A cysteine near the start of a helix marks this site on a bacterial thioredoxin-dependent peroxiredoxin, an enzyme that uses that residue to reduce peroxides. The binder was a 63-residue miniprotein with three helices. All structures and binding outcomes here were computed, and none was tested by experiment.

Target sequence: MDFKLDSTKGELSLKDFEGKTLILYFYPKDNTSGCTVEAEGFRDLYDEFKKLGAEVVGISKDTVKSHIKFKEKLNLPFELLADPEREVHREFDVLKAGKMYGKDVIRTIRSTFIFDKEGKLVKEFRDVKAKTHPEEVLEYLKNGI

Starting binder: GYSEREIERERMFERVKQDAREMAEQSNDDAEDVIEEFIDILAPELSKDELEVFKKVLEYFKQ

Here is the predicted structure of the unmutated complex.
Amino acid sequence: MDFKLDSTKGELSLKDFEGKTLILYFYPKDNTSGCTVEAEGFRDLYDEFKKLGAEVVGISKDTVKSHIKFKEKLNLPFELLADPEREVHREFDVLKAGKMYGKDVIRTIRSTFIFDKEGKLVKEFRDVKAKTHPEEVLEYLKNGI
Amino acid sequence: GYSEREIERERMFERVKQDAREMAEQSNDDAEDVIEEFIDILAPELSKDELEVFKKVLEYFKQ
Repeated sequence: MDFKLDSTKGELSLKDFEGKTLILYFYPKDNTSGCTVEAEGFRDLYDEFKKLGAEVVGISKDTVKSHIKFKEKLNLPFELLADPEREVHREFDVLKAGKMYGKDVIRTIRSTFIFDKEGKLVKEFRDVKAKTHPEEVLEYLKNGI
Repeated sequence: GYSEREIERERMFERVKQDAREMAEQSNDDAEDVIEEFIDILAPELSKDELEVFKKVLEYFKQ
């Protein structure tokens, strides 16, 4: 699994994070209740992640323009990747079909992927709770595996 | 009485509410998050009246 996408910092790829543990978290949409809570959680724990040699990066289908506003509003210290066609979402298998009022929808399932300093995927968290998930990730990293 | 339009809006409200609950029960997202995501996805396909119902369902779950 890999990515190369535009972001709040220009184009980024998995290779740009060699030498650091990467926390890549998928969320459905900028500015919604759960997505705000999750981003704030990663923000509030960011210094702890840095002490562990980890970097946080978020990803959603929103545009870079939307991400810049979301990042500024919440004072996020990490970058947000834009995947508007959700091609990277499909590669990571974080999409799920659903129906709302008889209409077909494709949902983004809130999920997080941990890459080691060599860029190898070492952990997947799928279908997570926005409120508790950032602490869940921190505890995973603290327990040293 | 209720007009036919008001009856249809109430039926739609209950179906959208039920659909949001069912999807939330199948995941770790709250029904509020489900509705917010679907408003985003479906807004181009919804009429003004339908979108208003979706927004009322969202307000129901925020309480």

At the start, the binder's first helix lay against target M100 and Y101, while its second ran past target K29, T32 to G34, V105 and R107. Below, edited residues are always the binder's, and the partners they touch are the target's.

## Variant 1

R15I and S27D changed the first helix, where R15 rested on target Y101 and S27 only grazed R107 and D127. Predicted affinity increased, and this became the working design. I15 still lay against Y101, while D27 formed salt bridges with K96 and R107. These probably outweighed repulsion from nearby target D127, although neither edit was tried alone.

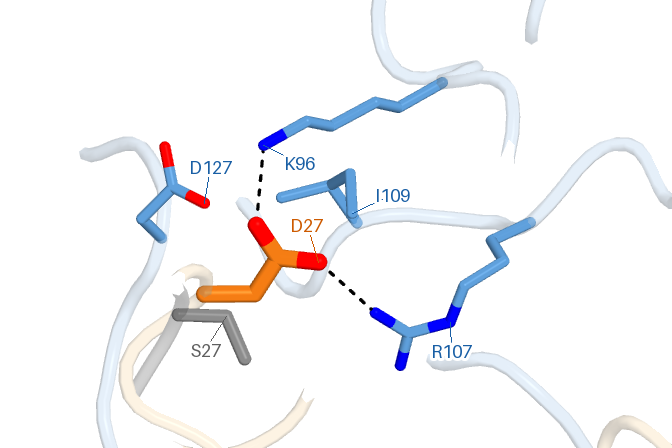
S27D, with the old side chain gray, the new one orange, and target K96, R107, I109 and D127 blue. Only one of the repeated predictions is pictured each time, with dashes for its possible hydrogen bonds; the description keeps to bonds found in a majority of the models.

## Variant 2

M12R, D19E and E32L came together. M12 had touched target Y101, D19 had met M100 and hydrogen-bonded to the Y101 backbone, and E32 had bonded to S33. The modelled interaction got weaker. R12 and E19 both hydrogen-bonded to Y101, but packing there and on M100 diminished, and L32 could not bond to S33. Any of these losses may have mattered.

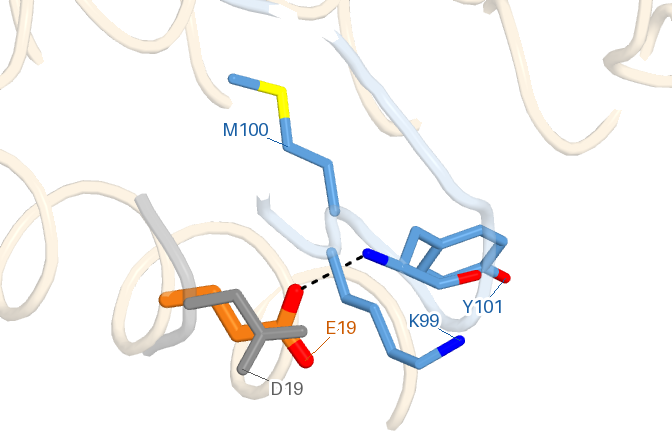
D19E beside target K99, M100 and Y101.

## Variant 3

A20V enlarged a first-helix residue that brushed target M100, and D49E altered a third-helix position with no lasting contact. The variant was inferior by the score. V20 reached M100, but binder V16 and I35 lost touch with it, suggesting that the added bulk displaced existing packing.

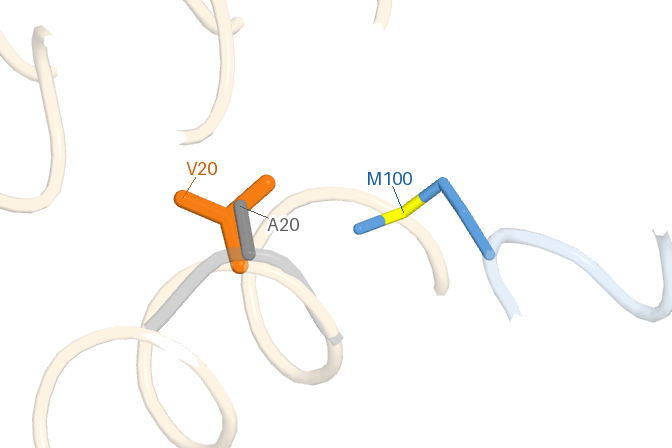
A20V beside target M100.

## Variant 4

M12R, E32P and E36I replaced residues touching target Y101, S33 and T32, respectively. Predicted affinity decreased sharply. The binder could not be placed reliably, so no contacts explain the result, though proline may have disrupted the second helix.

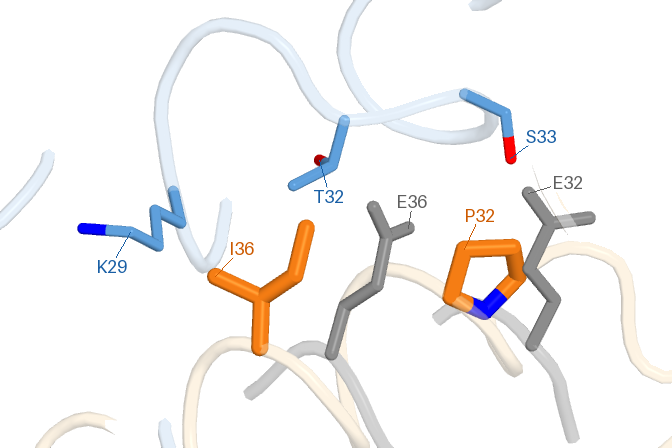
E36I and E32P with target K29, T32 and S33.

## Variant 5

D33R and I41V lay in the second helix. D33 had bonded to the target's G34 backbone and paired with R110, while I41 rested on V105. The variant was predicted to bind worse. V41 retained its partner, but R33 put a positive charge near R110, plausibly turning attraction into repulsion.

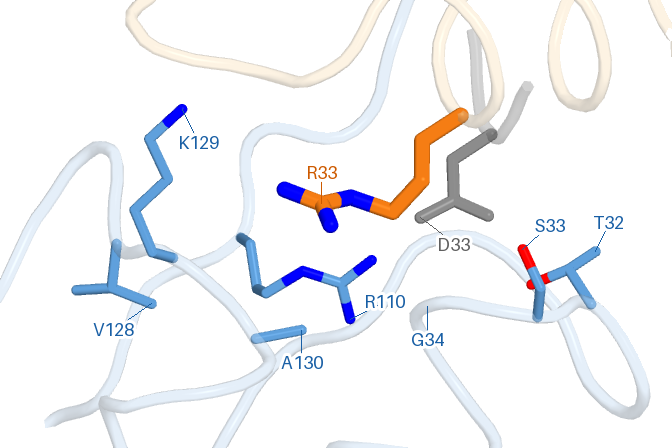
D33R near target T32, S33, G34 and R110.

## Variant 6

D29E lengthened a loop residue paired with target R107, and E36S shortened a second-helix residue lying against T32. The modelled interaction got stronger, and both edits were kept. E29 paired with R110, and S36 made little contact. Binder D33 gained hydrogen bonds to T32 and the backbone of S33 and C35. Exposed backbone NH groups at a helix's start suit a carboxylate, so the edits may have helped by letting D33 settle there.

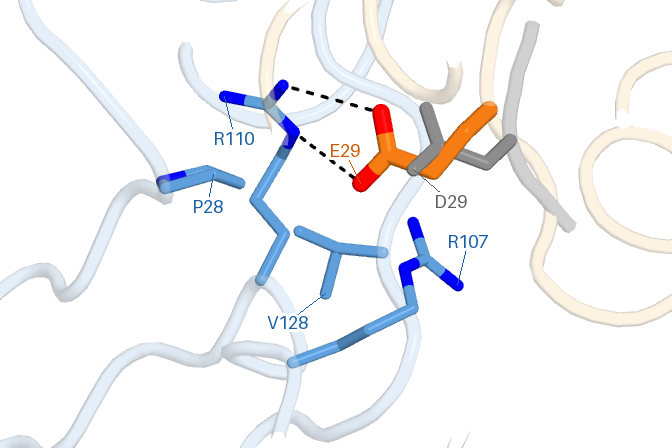
D29E among target P28, R107, R110 and V128.

## Variant 7

Q18G, D19N and F38V followed. Q18 had no steady partner, D19 met target M100 and the Y101 backbone, and F38, in the second helix, spanned G98 to M100, V105 and R107. The variant was superior by the score and became the working design. G18 stayed out of contact, N19 preserved both interactions, and V38 touched only M100 and V105. Binder E37 gained contact with P28, so a smaller residue at 38 perhaps let the helix seat differently, but the credit cannot be divided.

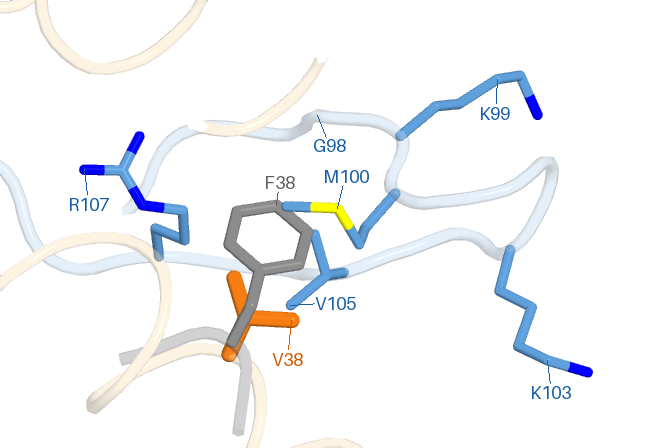
F38V with target G98, K99, M100, V105 and R107.

## Variant 8

M12S, V34A and L42F changed one residue touching target Y101 and two in the second helix: V34 against R107, and L42 against K103 and V105. The variant was predicted to bind far worse. S12 hydrogen-bonded to Y101 and F42 spread onto M100 and D104, but A34 lost R107, and binder D33 lost its S33 backbone bond. Shrinking one end of the helix face while enlarging the other may have upset its fit.

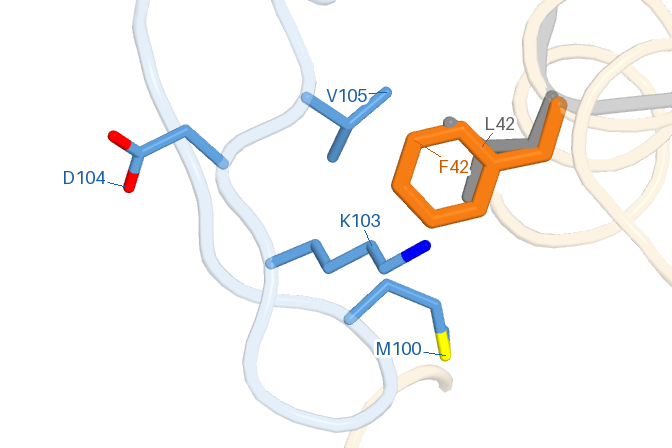
L42F against target M100, K103, D104 and V105.

## Variant 9

M12W and F54M altered two residues lying against target Y101, with F54 of the third helix also covering M100. Predicted affinity decreased. W12 kept Y101 and added a hydrogen bond, whereas M54 reached only M100. The new bond perhaps failed to repay the lost aromatic contact.

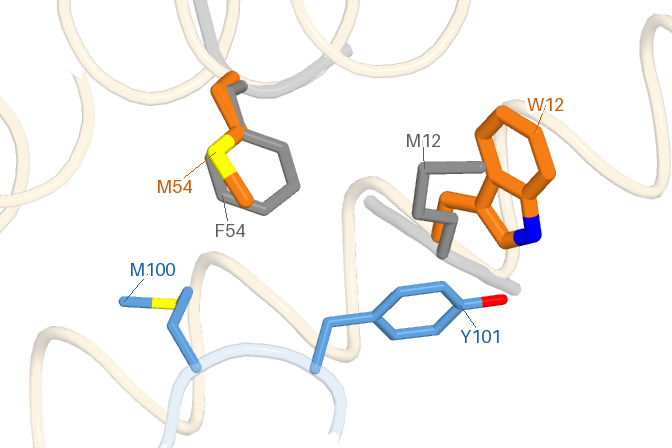
F54M and M12W around target M100 and Y101.

## Variant 10

I15L changed a neighbour of target Y101, and D40E lengthened a second-helix acid that bridged K29 and K61. The modelled interaction got weaker. L15 stayed on Y101, but E40 kept only the K61 salt bridge, and binder E50 lost its pairing with K103. The shorter aspartate may have fitted better between the two lysines.

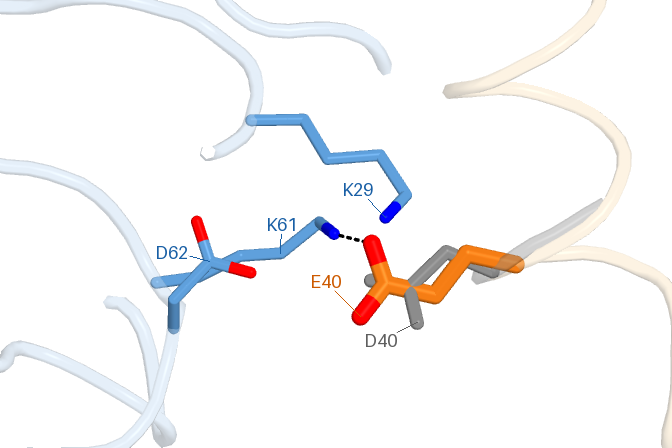
D40E near target K29, K61 and D62.

## Variant 11

D27P replaced the acid paired with target K96 and R107, while E29D shortened the one paired with R110. The variant was far inferior by the score. D29 still reached R110, but P27 merely lay against R107, I109 and D127, and binder E37 traded its R107 salt bridge for one with R86. Lost charge pairing, perhaps with strain from proline, was the likely cost.

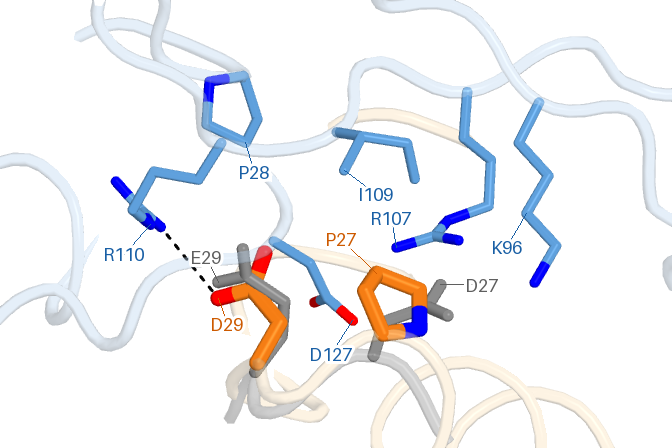
D27P and E29D with target K96, R107, I109, R110 and D127.

## Variant 12

E32T and E37D shortened two second-helix residues. E32 skimmed target T32 and S33, while E37 touched P28, paired with R107 and bonded to the T108 backbone. Predicted affinity was essentially unchanged, and the working design stayed. The new threonine had no steady partner. D37 kept R107 and found K29 and K61, possibly offsetting the contacts it gave up.

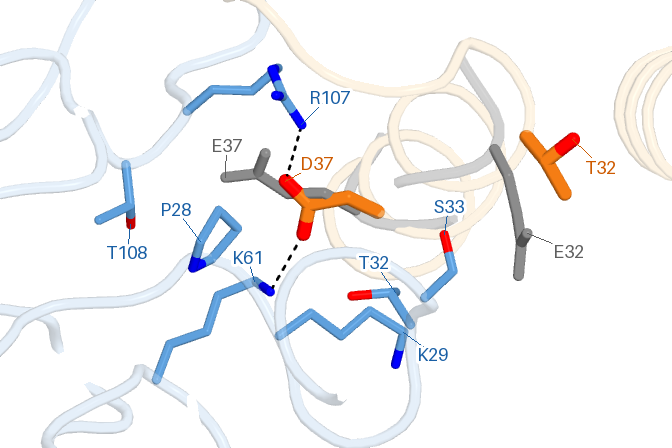
E37D and E32T with target P28, K29, T32, K61, R107 and T108.

## Variant 13

I41L reshaped a residue resting on target V105 and R107, and E52R reversed a third-helix charge outside the interface. The variant was about level by the score and was not kept. L41 exchanged V105 for K61, apparently an even trade, and R52 found no partner.

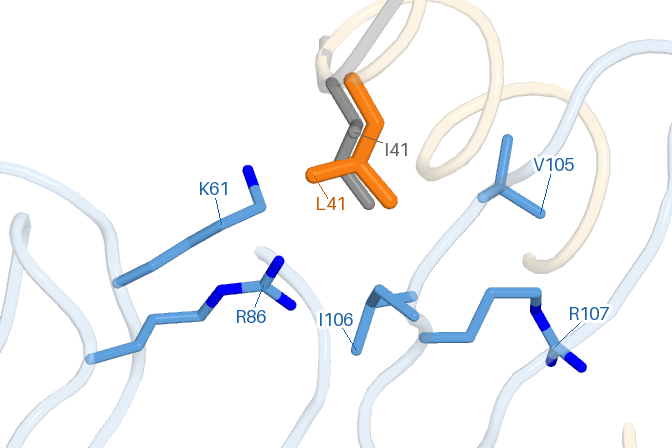
I41L among target K61, V105 and R107.

## Variant 14

E32L and V34D replaced the acid that skimmed target T32 and S33 and the valine lying along R107. The modelled interaction got much weaker. L32 touched S33 and D34 paired with R107, but binder D27 lost both its salt bridges. The new acid may have competed with D27 while also removing nonpolar support for the arginine.

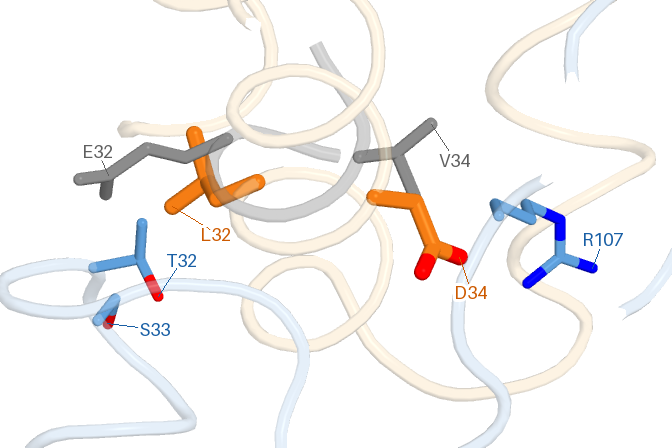
V34D and E32L beside target T32, S33 and R107.

## Variant 15

D33Y removed the acid bonded to target T32 through C35 and R110, and S36E restored glutamate where serine had grazed K29 and T32. The variant was predicted to bind about as well, and neither edit was retained. Y33 lay on S33 and G34, while E36 hydrogen-bonded to the side chain and backbone of S33, perhaps compensating for the lost network.

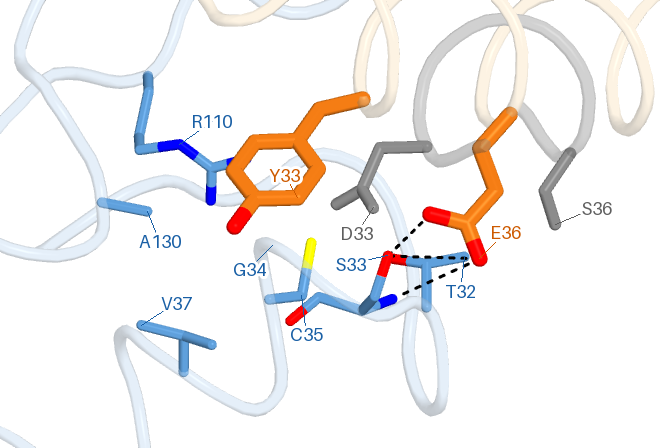
D33Y and S36E near target T32, S33, G34, C35 and R110.

## Variant 16

N28G and D30S trimmed the loop after the first helix, where N28 touched target K129 and D30 brushed S33 and G34. The modelled interaction held roughly steady, leaving the working design in place. Both new residues made only glancing contact, suggesting that the old side chains had contributed little.

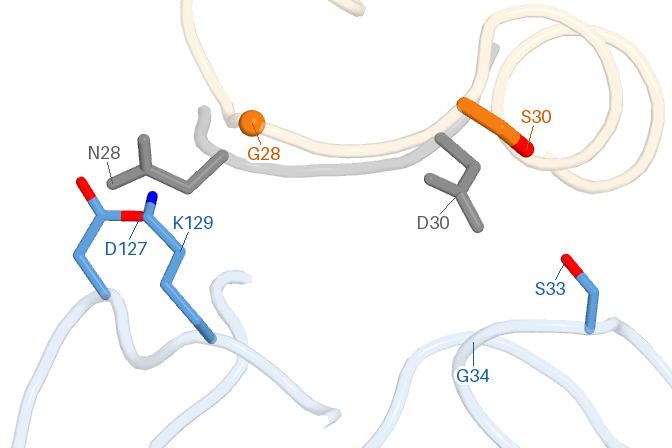
N28G and D30S with target S33, G34, D127 and K129.

## Variant 17

V16L, N19D and E22W all lay in the first helix. V16 and N19 each contacted target M100 and Y101, and E22 had no steady partner. Predicted affinity decreased. L16 and D19 kept those contacts and W22 made none, so the edited residues explain little. Indirect shifts may have mattered, since binder L42 lost V105 and binder F54 lost Y101.

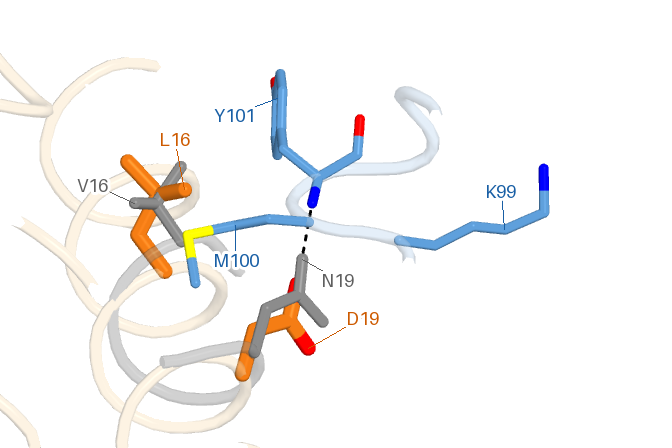
N19D and V16L beside target K99, M100 and Y101.

## Variant 18

V16Y and D27W put aromatic rings where V16 had touched target M100 and Y101 and D27 had bridged K96 and R107. The variant was predicted to bind much worse. Y16 contacted Y101, but binder M12 and I15 no longer did, and W27 lay on M100 and R107 without salt bridges. Crowding and lost charge pairing could both have contributed.

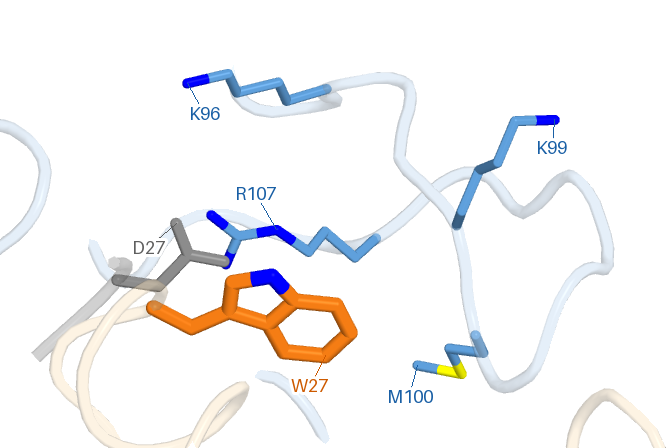
D27W among target K96, K99, M100 and R107.

## What the predictions favor

Variant 7 was the best design overall and was predicted to bind far better than the start. It carried R15I, Q18G, D19N, S27D, D29E, E36S and F38V.

Final binder: GYSEREIERERMFEIVKGNAREMAEQDNEDAEDVISEVIDILAPELSKDELEVFKKVLEYFKQ

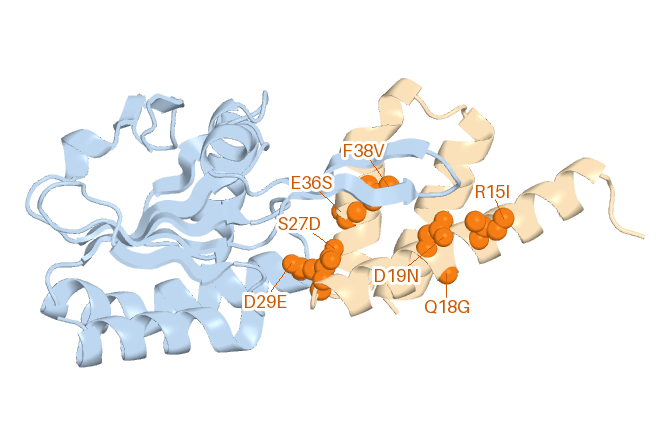
The final complex, with the target pale blue, the binder pale orange, and side chains that differ from the start as orange spheres.

Because edits always came in groups, the preferences at single positions are inferences. The predictions favor acids facing the target's basic residues: binder D27 for K96 and R107, E29 for R110, glutamate or aspartate at 37 for R107, and D40 for K29 and K61. They also favor a hydrogen-bond acceptor near target S33, supplied by binder D33 or possibly by glutamate at 36.

Around target M100, Y101 and V105, they favor a mostly nonpolar surface built from binder M12, I15, V16, V38, I41, L42 and F54, with N19 bonding to the Y101 backbone and V34 supporting R107. Binder positions 28, 30 and 52 appeared tolerant, as did leucine at 41.

The predictions argue against extra bulk at binder positions 16, 20 and 42, a positive charge at 33, and proline in the contacting helices. Every variant that replaced binder D27 or V34 was far inferior by the score, even when it made new contacts.